A lone histidine, the only aromatic residue in the site, sits at the end of a helix on the target, a Fis family transcriptional regulator from an unclassified Caballeronia. The sequence used here may represent just one domain of the protein.

Target sequence: MPAMSRHLKALFLPMDQSSVNQISLQFRLALETIRHGAGNRASAHCLAQVTLLTGFLTQAGHGLLETKFLDSVERQVSDLLDHGRDSGEWLFPQPLVEALTVIVNEHDRQLRETRLQAIVEASRRLDKLIRSSPAKQRLAGFDS

Starting binder, a 74-residue minibinder: SMSDDTRREFGRSLLEIYRELGVSDPALEAVLRAAARGELDDDDALKRAALELLEAAARTLQELAESQIDVATE

Computed backbone of the complex, before any changes:
């Protein structure tokens, strides 16, 4: 096999720490808004996305959290998004805030330790889910 | 309505994120600093500032995602 280009080799390394920090800051900020009752649709949507991305990476072999835990949080966030869309109320119960904190911390670890190619693939899976059907768009936190 | 202690803690957390994000917005920074010092008594102003910061973070992430696409296609 011929020598790989430097650009292709970058896909087999984790992304740089500055990039990880910037991605994680958005998720941490969304979490802070819901923790203090300042959350809105964008906050909830952001947290639904990090939950799905964490799950995709865990399914791909890059996760430390139990699948049952991730499924439970995904369901609770989905229910909250349905409620928020119907009522305009975007309040997260404290146990869910604590669970999402665990997920945001796990996703930060995944970004720091997982090769870029796997992160890009998980992101592409999320994009496909968002575009594929109203039911899956509802799960991903989009209004259908 | 938030308590004075809750407002102060929220302001401190947001100011830390603001600094880490590298945003340069003096008006936003002034609100966050006032909250962190316990000098802001306006919950709505702090909540608006939090959402402005969230929008700024989203713009930063969009730029980063475009950069990652460039790496993947090179």
């Amino acid at each position: 096999m011929p020598a790989m280009s430097r650009h292709l080799k970058a896909l087999f390394l984790p992304m740089d720490q500055s990039s990880v920090n910037q991605i994680s800051l958005q998720f941490r900020l969304a979490l802070e808004t819901i923790r203090h009752g300042a959350g809105n649709r964008a906050s909830a949507h952001c947290l639904a996305q990090v939950t799905l991305l964490t799950g995709f990476l865990t399914q791909a072999g890059h996760g430390l959290l139990e699948t049952k835990f991730l499924d439970s949080v995904e369901r609770q966030v989905s229910d909250l998004l349905d409620h928020g869309r119907d009522s305009g109320e975007w309040l997260f119960p404290q146990p869910l805030v604590e669970a999402l904190t665990v997920i945001v911390n796990e996703h930060d670890r995944q970004l720091r330790e997982t090769r870029l190619q796997a992160i890009v693939e998980a992101s592409r899976r999320l994009d496909k889910l968002i575009r594929s059907s109203p039911a899956k768009q509802r799960l991903a936190g989009f209004d259908s | 309505s938030m308590s004075d202690d809750t407002r102060r803690e929220f302001g401190r957390s947001l100011l830390e994120i603001y600094r880490e994000l590298g945003v340069s917005d003096p008006a936003l920074e002034a609100v966050l600093r006032a909250a962190a010092r316990g000098e802001l008594d306006d919950d709505d102003a702090l909540k608006r500032a939090a959402l402005e910061l969230l929008e700024a973070a989203a713009r930063t992430l969009q730029e980063l995602a475009e950069s990652q696409i460039d790496v993947a296609t090179e």

The binder lays its first and third helices against the target helix that ends near this histidine, His36, and against the residues just beyond. All structures and binding effects here are computed predictions, not measurements. Each candidate makes one substitution in the parent sequence, meaning the best binder so far.

## Candidate 1: Leu21Gln

Leu21, in the binder's first helix, packs against target Leu25. Replacing it with glutamine is expected to hurt. Gln21 still reaches Leu25, but binder Glu20 stops packing there, and other contacts shift. A polar amide is probably a poorer partner for the target's leucine than another hydrocarbon side chain.

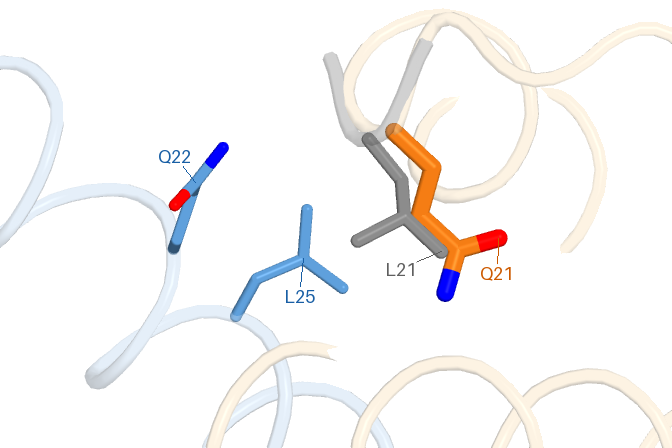
Leu21Gln beside target Gln22 and Leu25, with the old side chain in gray, the new one in orange and target residues in blue. The close-ups each come from a single predicted structure, whose polar contacts are dashed; only those that persist from model to model count as bonds in the text.

## Candidate 2: Ile69Phe

Binder Ile69, late in the third helix, has no steady contact with the target. With phenylalanine here, the modelled interface is essentially unchanged. The ring only grazes target Arg124, apparently too lightly to matter.

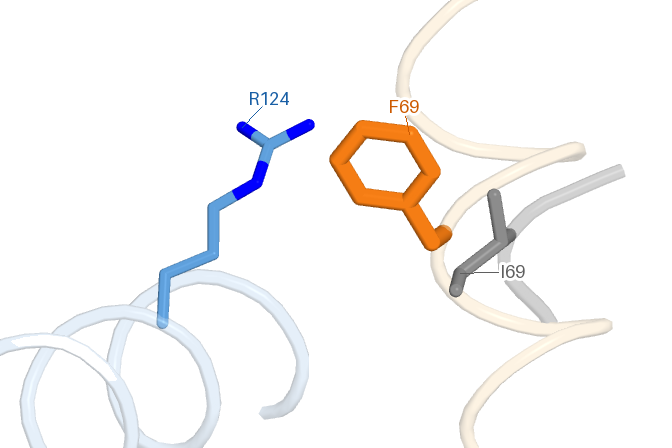
Ile69Phe, shown with target Arg124.

## Candidate 3: Lys47Glu

This substitution reverses the charge of binder Lys47, a third-helix residue resting against Ala38 in a target loop. The modelled interface deteriorates sharply. Glu47 keeps that contact, while binder Phe10 loses target Glu32, binder Leu51 loses target Asn40, and new contacts form elsewhere. These shifts do not readily explain so large an effect. The added negative charge may be unwelcome near the target, or may disturb the binder itself.

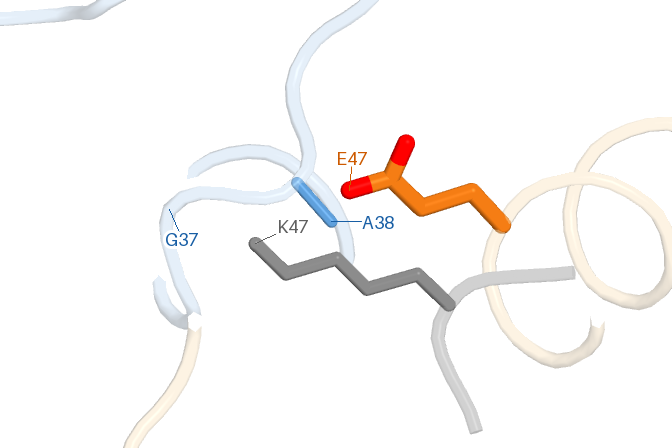
Lys47Glu next to target Gly37 and Ala38.

## Candidate 4: Glu74Asp

The binder's last residue, Glu74, lies against target His7. Shortening it to aspartate is expected to make little difference. Both the charge and the contact survive, and a chain end can probably accommodate the change in length.

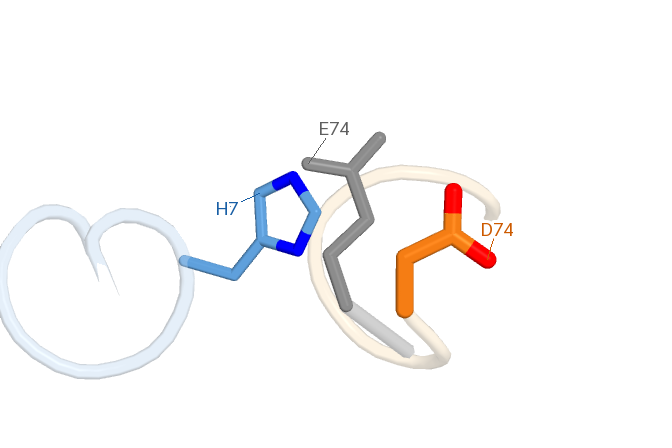
Glu74Asp with target His7.

## Candidate 5: Leu54Glu

From the third helix, binder Leu54 packs against target Leu29, Ala30, Ala42 and Ser43. Glutamate in its place leaves the modelled interface about as good as before. Of those partners, Glu54 retains only Leu29, so the contacts do not explain the tolerance. Perhaps its methylene groups preserve the packing that matters while the carboxylate reaches water.

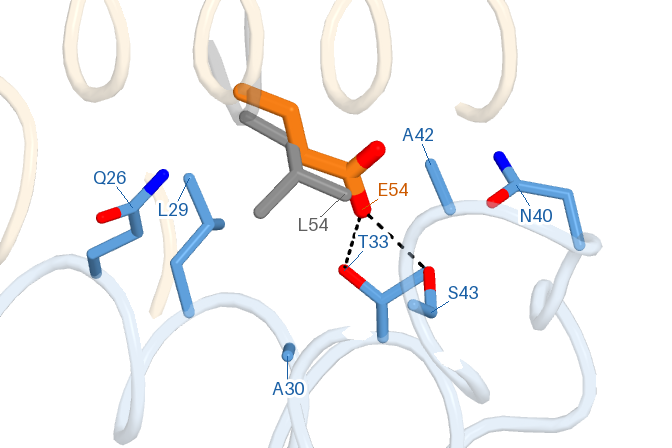
Leu54Glu among target Gln26, Leu29, Ala30, Thr33, Asn40, Ala42 and Ser43.

## Candidate 6: Leu21His

Binder Leu21, the partner of target Leu25, now becomes histidine. This is expected to hurt a great deal. His21 packs on Leu25 and gains a backbone hydrogen bond with target Gln22, but binder Glu20 again loses its packing on Leu25. Together with the glutamine result, this suggests that the position favors a nonpolar side chain, and that an extra hydrogen bond does not compensate.

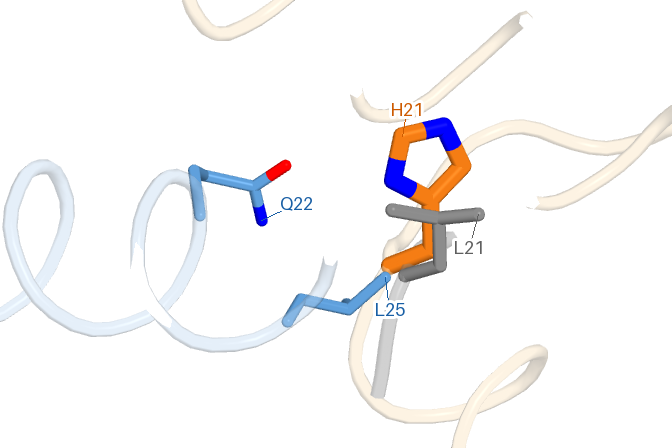
Leu21His beside target Gln22 and Leu25.

## Candidate 7: Thr6Asn

Thr6, early in the binder's first helix, only brushes target His36. When it becomes asparagine, the modelled interface improves. Asn6 packs against the histidine and hydrogen-bonds to both its side chain and its backbone, although binder Leu54 loses touch with target Ala42. An amide reaches farther than threonine's hydroxyl and can both donate and accept hydrogen bonds, which likely suits this helix end. Thr6Asn joins the parent sequence.

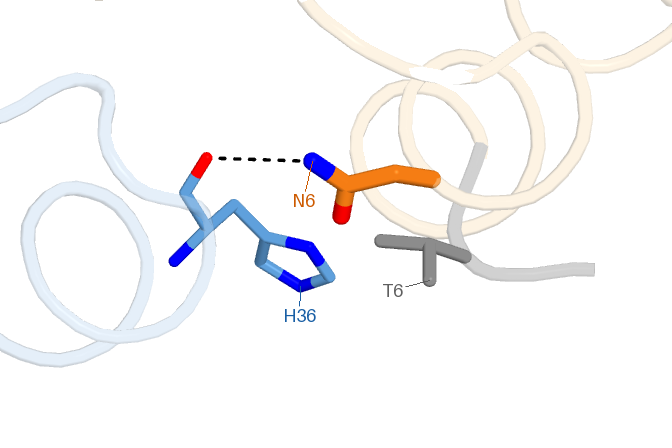
Thr6Asn at target His36.

## Candidate 8: Ala57Ile

Binder Ala57, in the third helix, offers just a methyl group to target Gln26. The larger isoleucine is expected to help. Ile57 keeps Gln26 and extends to target Leu25 and Leu29. Nearby, binder Leu54 picks up target Gln26 and Ala42, and binder Leu61 picks up target Gln22, while some packing is lost farther along the helix. The likely gain comes from filling space over the target's leucines with nonpolar surface. The parent sequence now carries Thr6Asn and Ala57Ile.

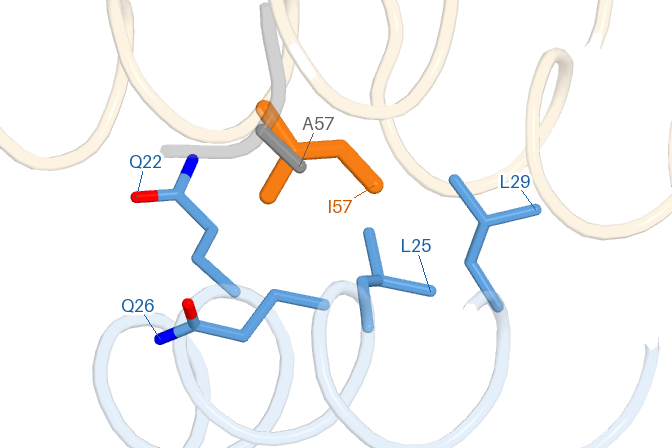
Ala57Ile facing target Gln22, Leu25, Gln26 and Leu29.

## Candidate 9: Ala72Ile

Near the end of the third helix, binder Ala72 makes no consistent target contact in the current parent sequence. The same alanine-to-isoleucine substitution here is expected neither to help nor to hurt. Ile72 just skims target Leu116 and Val120, probably burying too little surface to count.

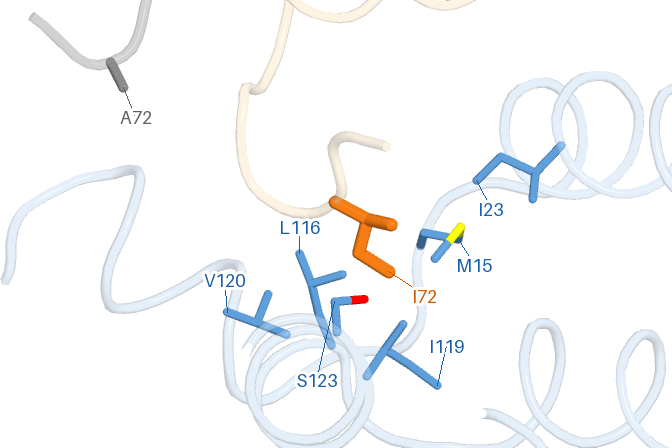
Ala72Ile near target Met15, Ile23, Leu116, Ile119, Val120 and Ser123, with the old binder laid onto the new pose.

## Candidate 10: Ile69Phe

Phenylalanine is tried again at binder Ile69, which still lacks a steady partner in the updated parent sequence. Once more, the modelled interface holds level. Phe69 finds no lasting contact either, suggesting that this position lies outside the useful binding surface.

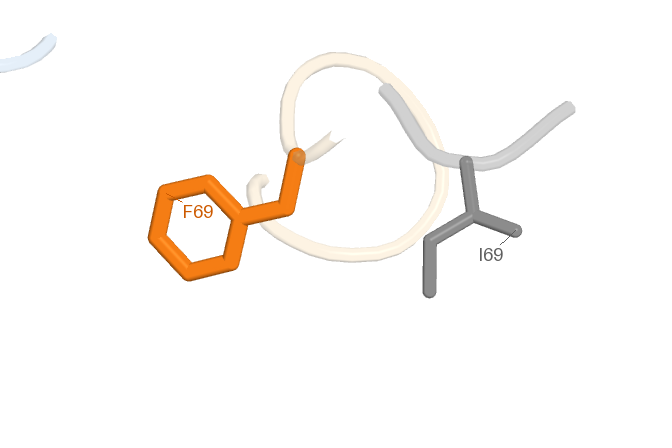
Ile69Phe, with the old binder laid onto the new pose and no target residue close enough to draw.

## Candidate 11: Leu64Asn

Binder Leu64, in the third helix, packs on target Ser19 at one end of the site. No appreciable effect is expected from changing it to asparagine. Asn64 gives up that packing and hydrogen-bonds to target Gln22. In these polar surroundings, the two interactions may be worth about the same.

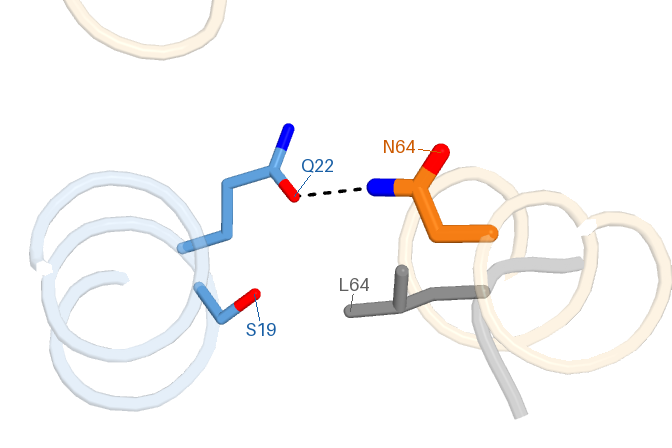
Leu64Asn with target Ser19 and Gln22.

## Candidate 12: Leu53Glu

Glutamate replaces binder Leu53, which packs from the third helix onto target Leu29. The modelled interface deteriorates severely. Glu53 has no steady target contact, and the binder shifts position. Its Leu14 and Ile17 make new contacts, but its Asn6 loses hold of target His36 entirely. The cost of burying a charge against Leu29 plausibly drives the rearrangement. Since position 54 tolerates glutamate, adjacent leucines can evidently have very different jobs.

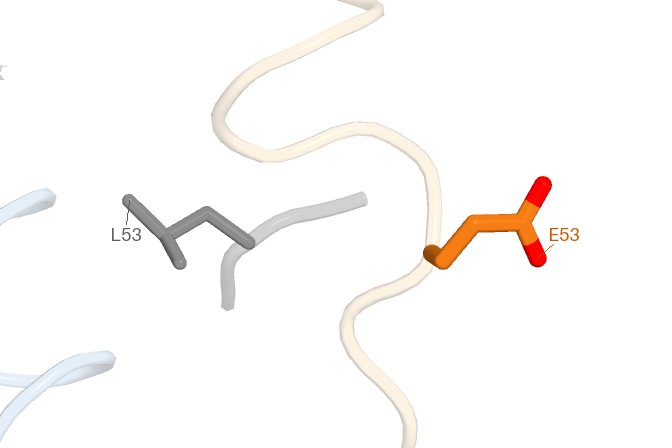
Leu53Glu, with the old binder laid onto the new pose and no target residue near enough to draw.

## Candidate 13: Leu61Phe

Binder Leu61 sits in the third helix against target Gln22, Ile23 and Gln26. Enlarging it to phenylalanine is expected to hurt. Phe61 keeps Ile23 and Gln26 but loses Gln22, and added packing by binder Leu64 and Gln68 does not make up the difference. Both side chains are hydrophobic, so the likely problem is the fit of a broad, flat ring.

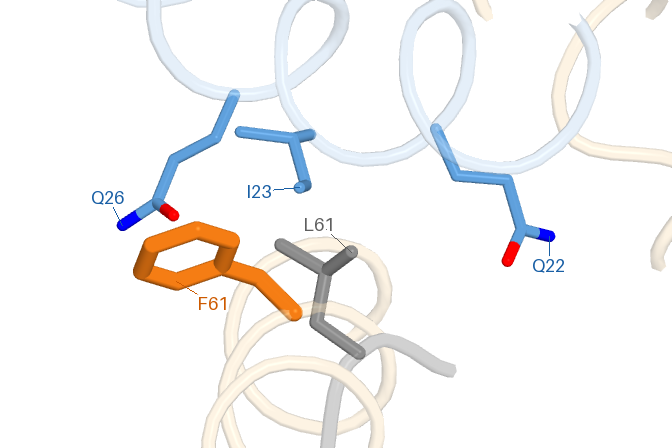
Leu61Phe against target Gln22, Ile23 and Gln26.

## Candidate 14: Leu54Ile

Binder Leu54, now touching target Gln26, Leu29 and Ala42, is exchanged for its isomer isoleucine. The modelled interface neither improves nor deteriorates noticeably. Like the earlier glutamate, Ile54 retains only Leu29, which suggests that the leucine's other contacts contribute little.

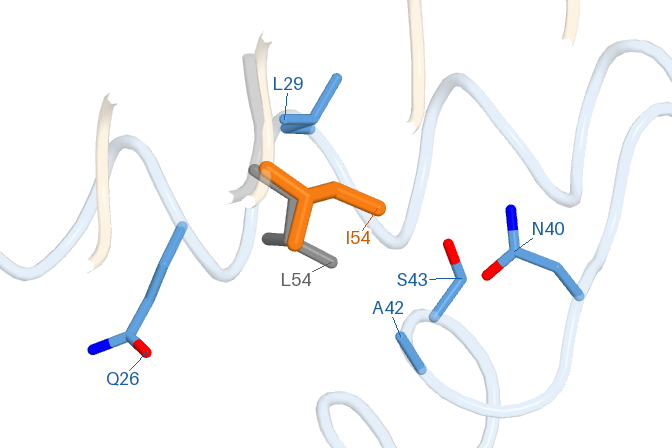
Leu54Ile among target Gln26, Leu29, Asn40, Ala42 and Ser43.

## Candidate 15: Phe10Asn

In the first helix, binder Phe10 lays its ring against target Thr33, His36 and Ala38. Substituting asparagine is expected to hurt badly. The complex can no longer be modelled with confidence, so there are no reliable new contacts to read. A small polar group presumably cannot replace the broad packing surface of the ring.

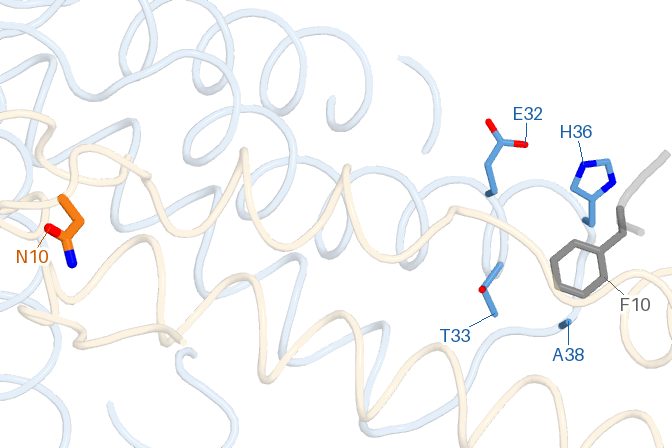
Phe10Asn near target Glu32, Thr33, His36 and Ala38, with the variant laid onto the earlier design's pose.

## Candidate 16: Phe10Leu

Leucine offers a nonpolar, nonaromatic replacement for binder Phe10 and its packing on target Thr33, His36 and Ala38. The modelled interface deteriorates, though less than with asparagine. Leu10 touches target Glu32 and His36 but misses Thr33 and Ala38. Binder Met2 and Glu9 gain contacts with His36, while binder Asn6 loses its hydrogen bonds there. Hydrophobicity alone seems insufficient, and the ring may both fill this patch and keep Asn6 aligned.

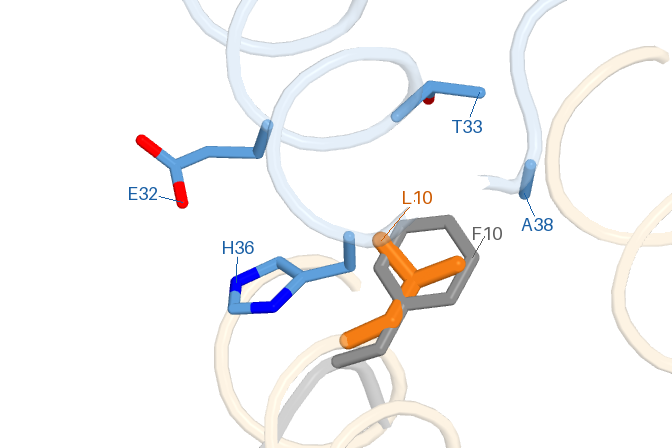
Phe10Leu with target Glu32, Thr33, His36 and Ala38.

## What this target wants

The best design is candidate 8, which combines Thr6Asn and Ala57Ile. Its modelled interface is much improved over the start and is predicted with confidence.

Final binder: SMSDDNRREFGRSLLEIYRELGVSDPALEAVLRAAARGELDDDDALKRAALELLEAIARTLQELAESQIDVATE

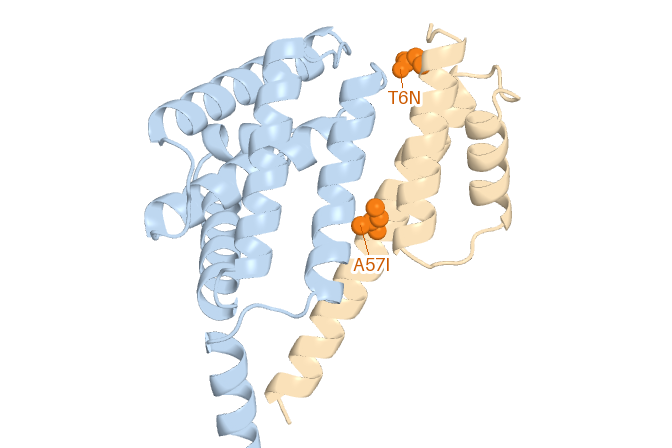
The final complex, with the target in pale blue, the binder in pale orange and the side chains that differ from the start as orange spheres.

Around target His36, the predictions favor a hydrogen-bonding amide at binder position 6 and an aromatic ring at position 10. Over target Leu25 and Leu29, they favor aliphatic packing from binder Leu21, Leu53 and Ile57. Leucine fits better than phenylalanine at binder position 61, and lysine is strongly preferred to glutamate at 47.

The final model also has binder Ser13 hydrogen-bonding to target Glu32, binder Glu20 forming a salt bridge with target Arg28, and binder Ile17 and Leu51 packing on target Leu29 and Asn40, respectively. None of these positions is tested by substitution.

Binder positions 54, 64, 69, 72 and 74 accept the changes tried with little predicted effect. The changes the predictions disfavor are polar side chains at 21, an acid at 47 or 53, a smaller side chain at 10 and a bulky ring at 61.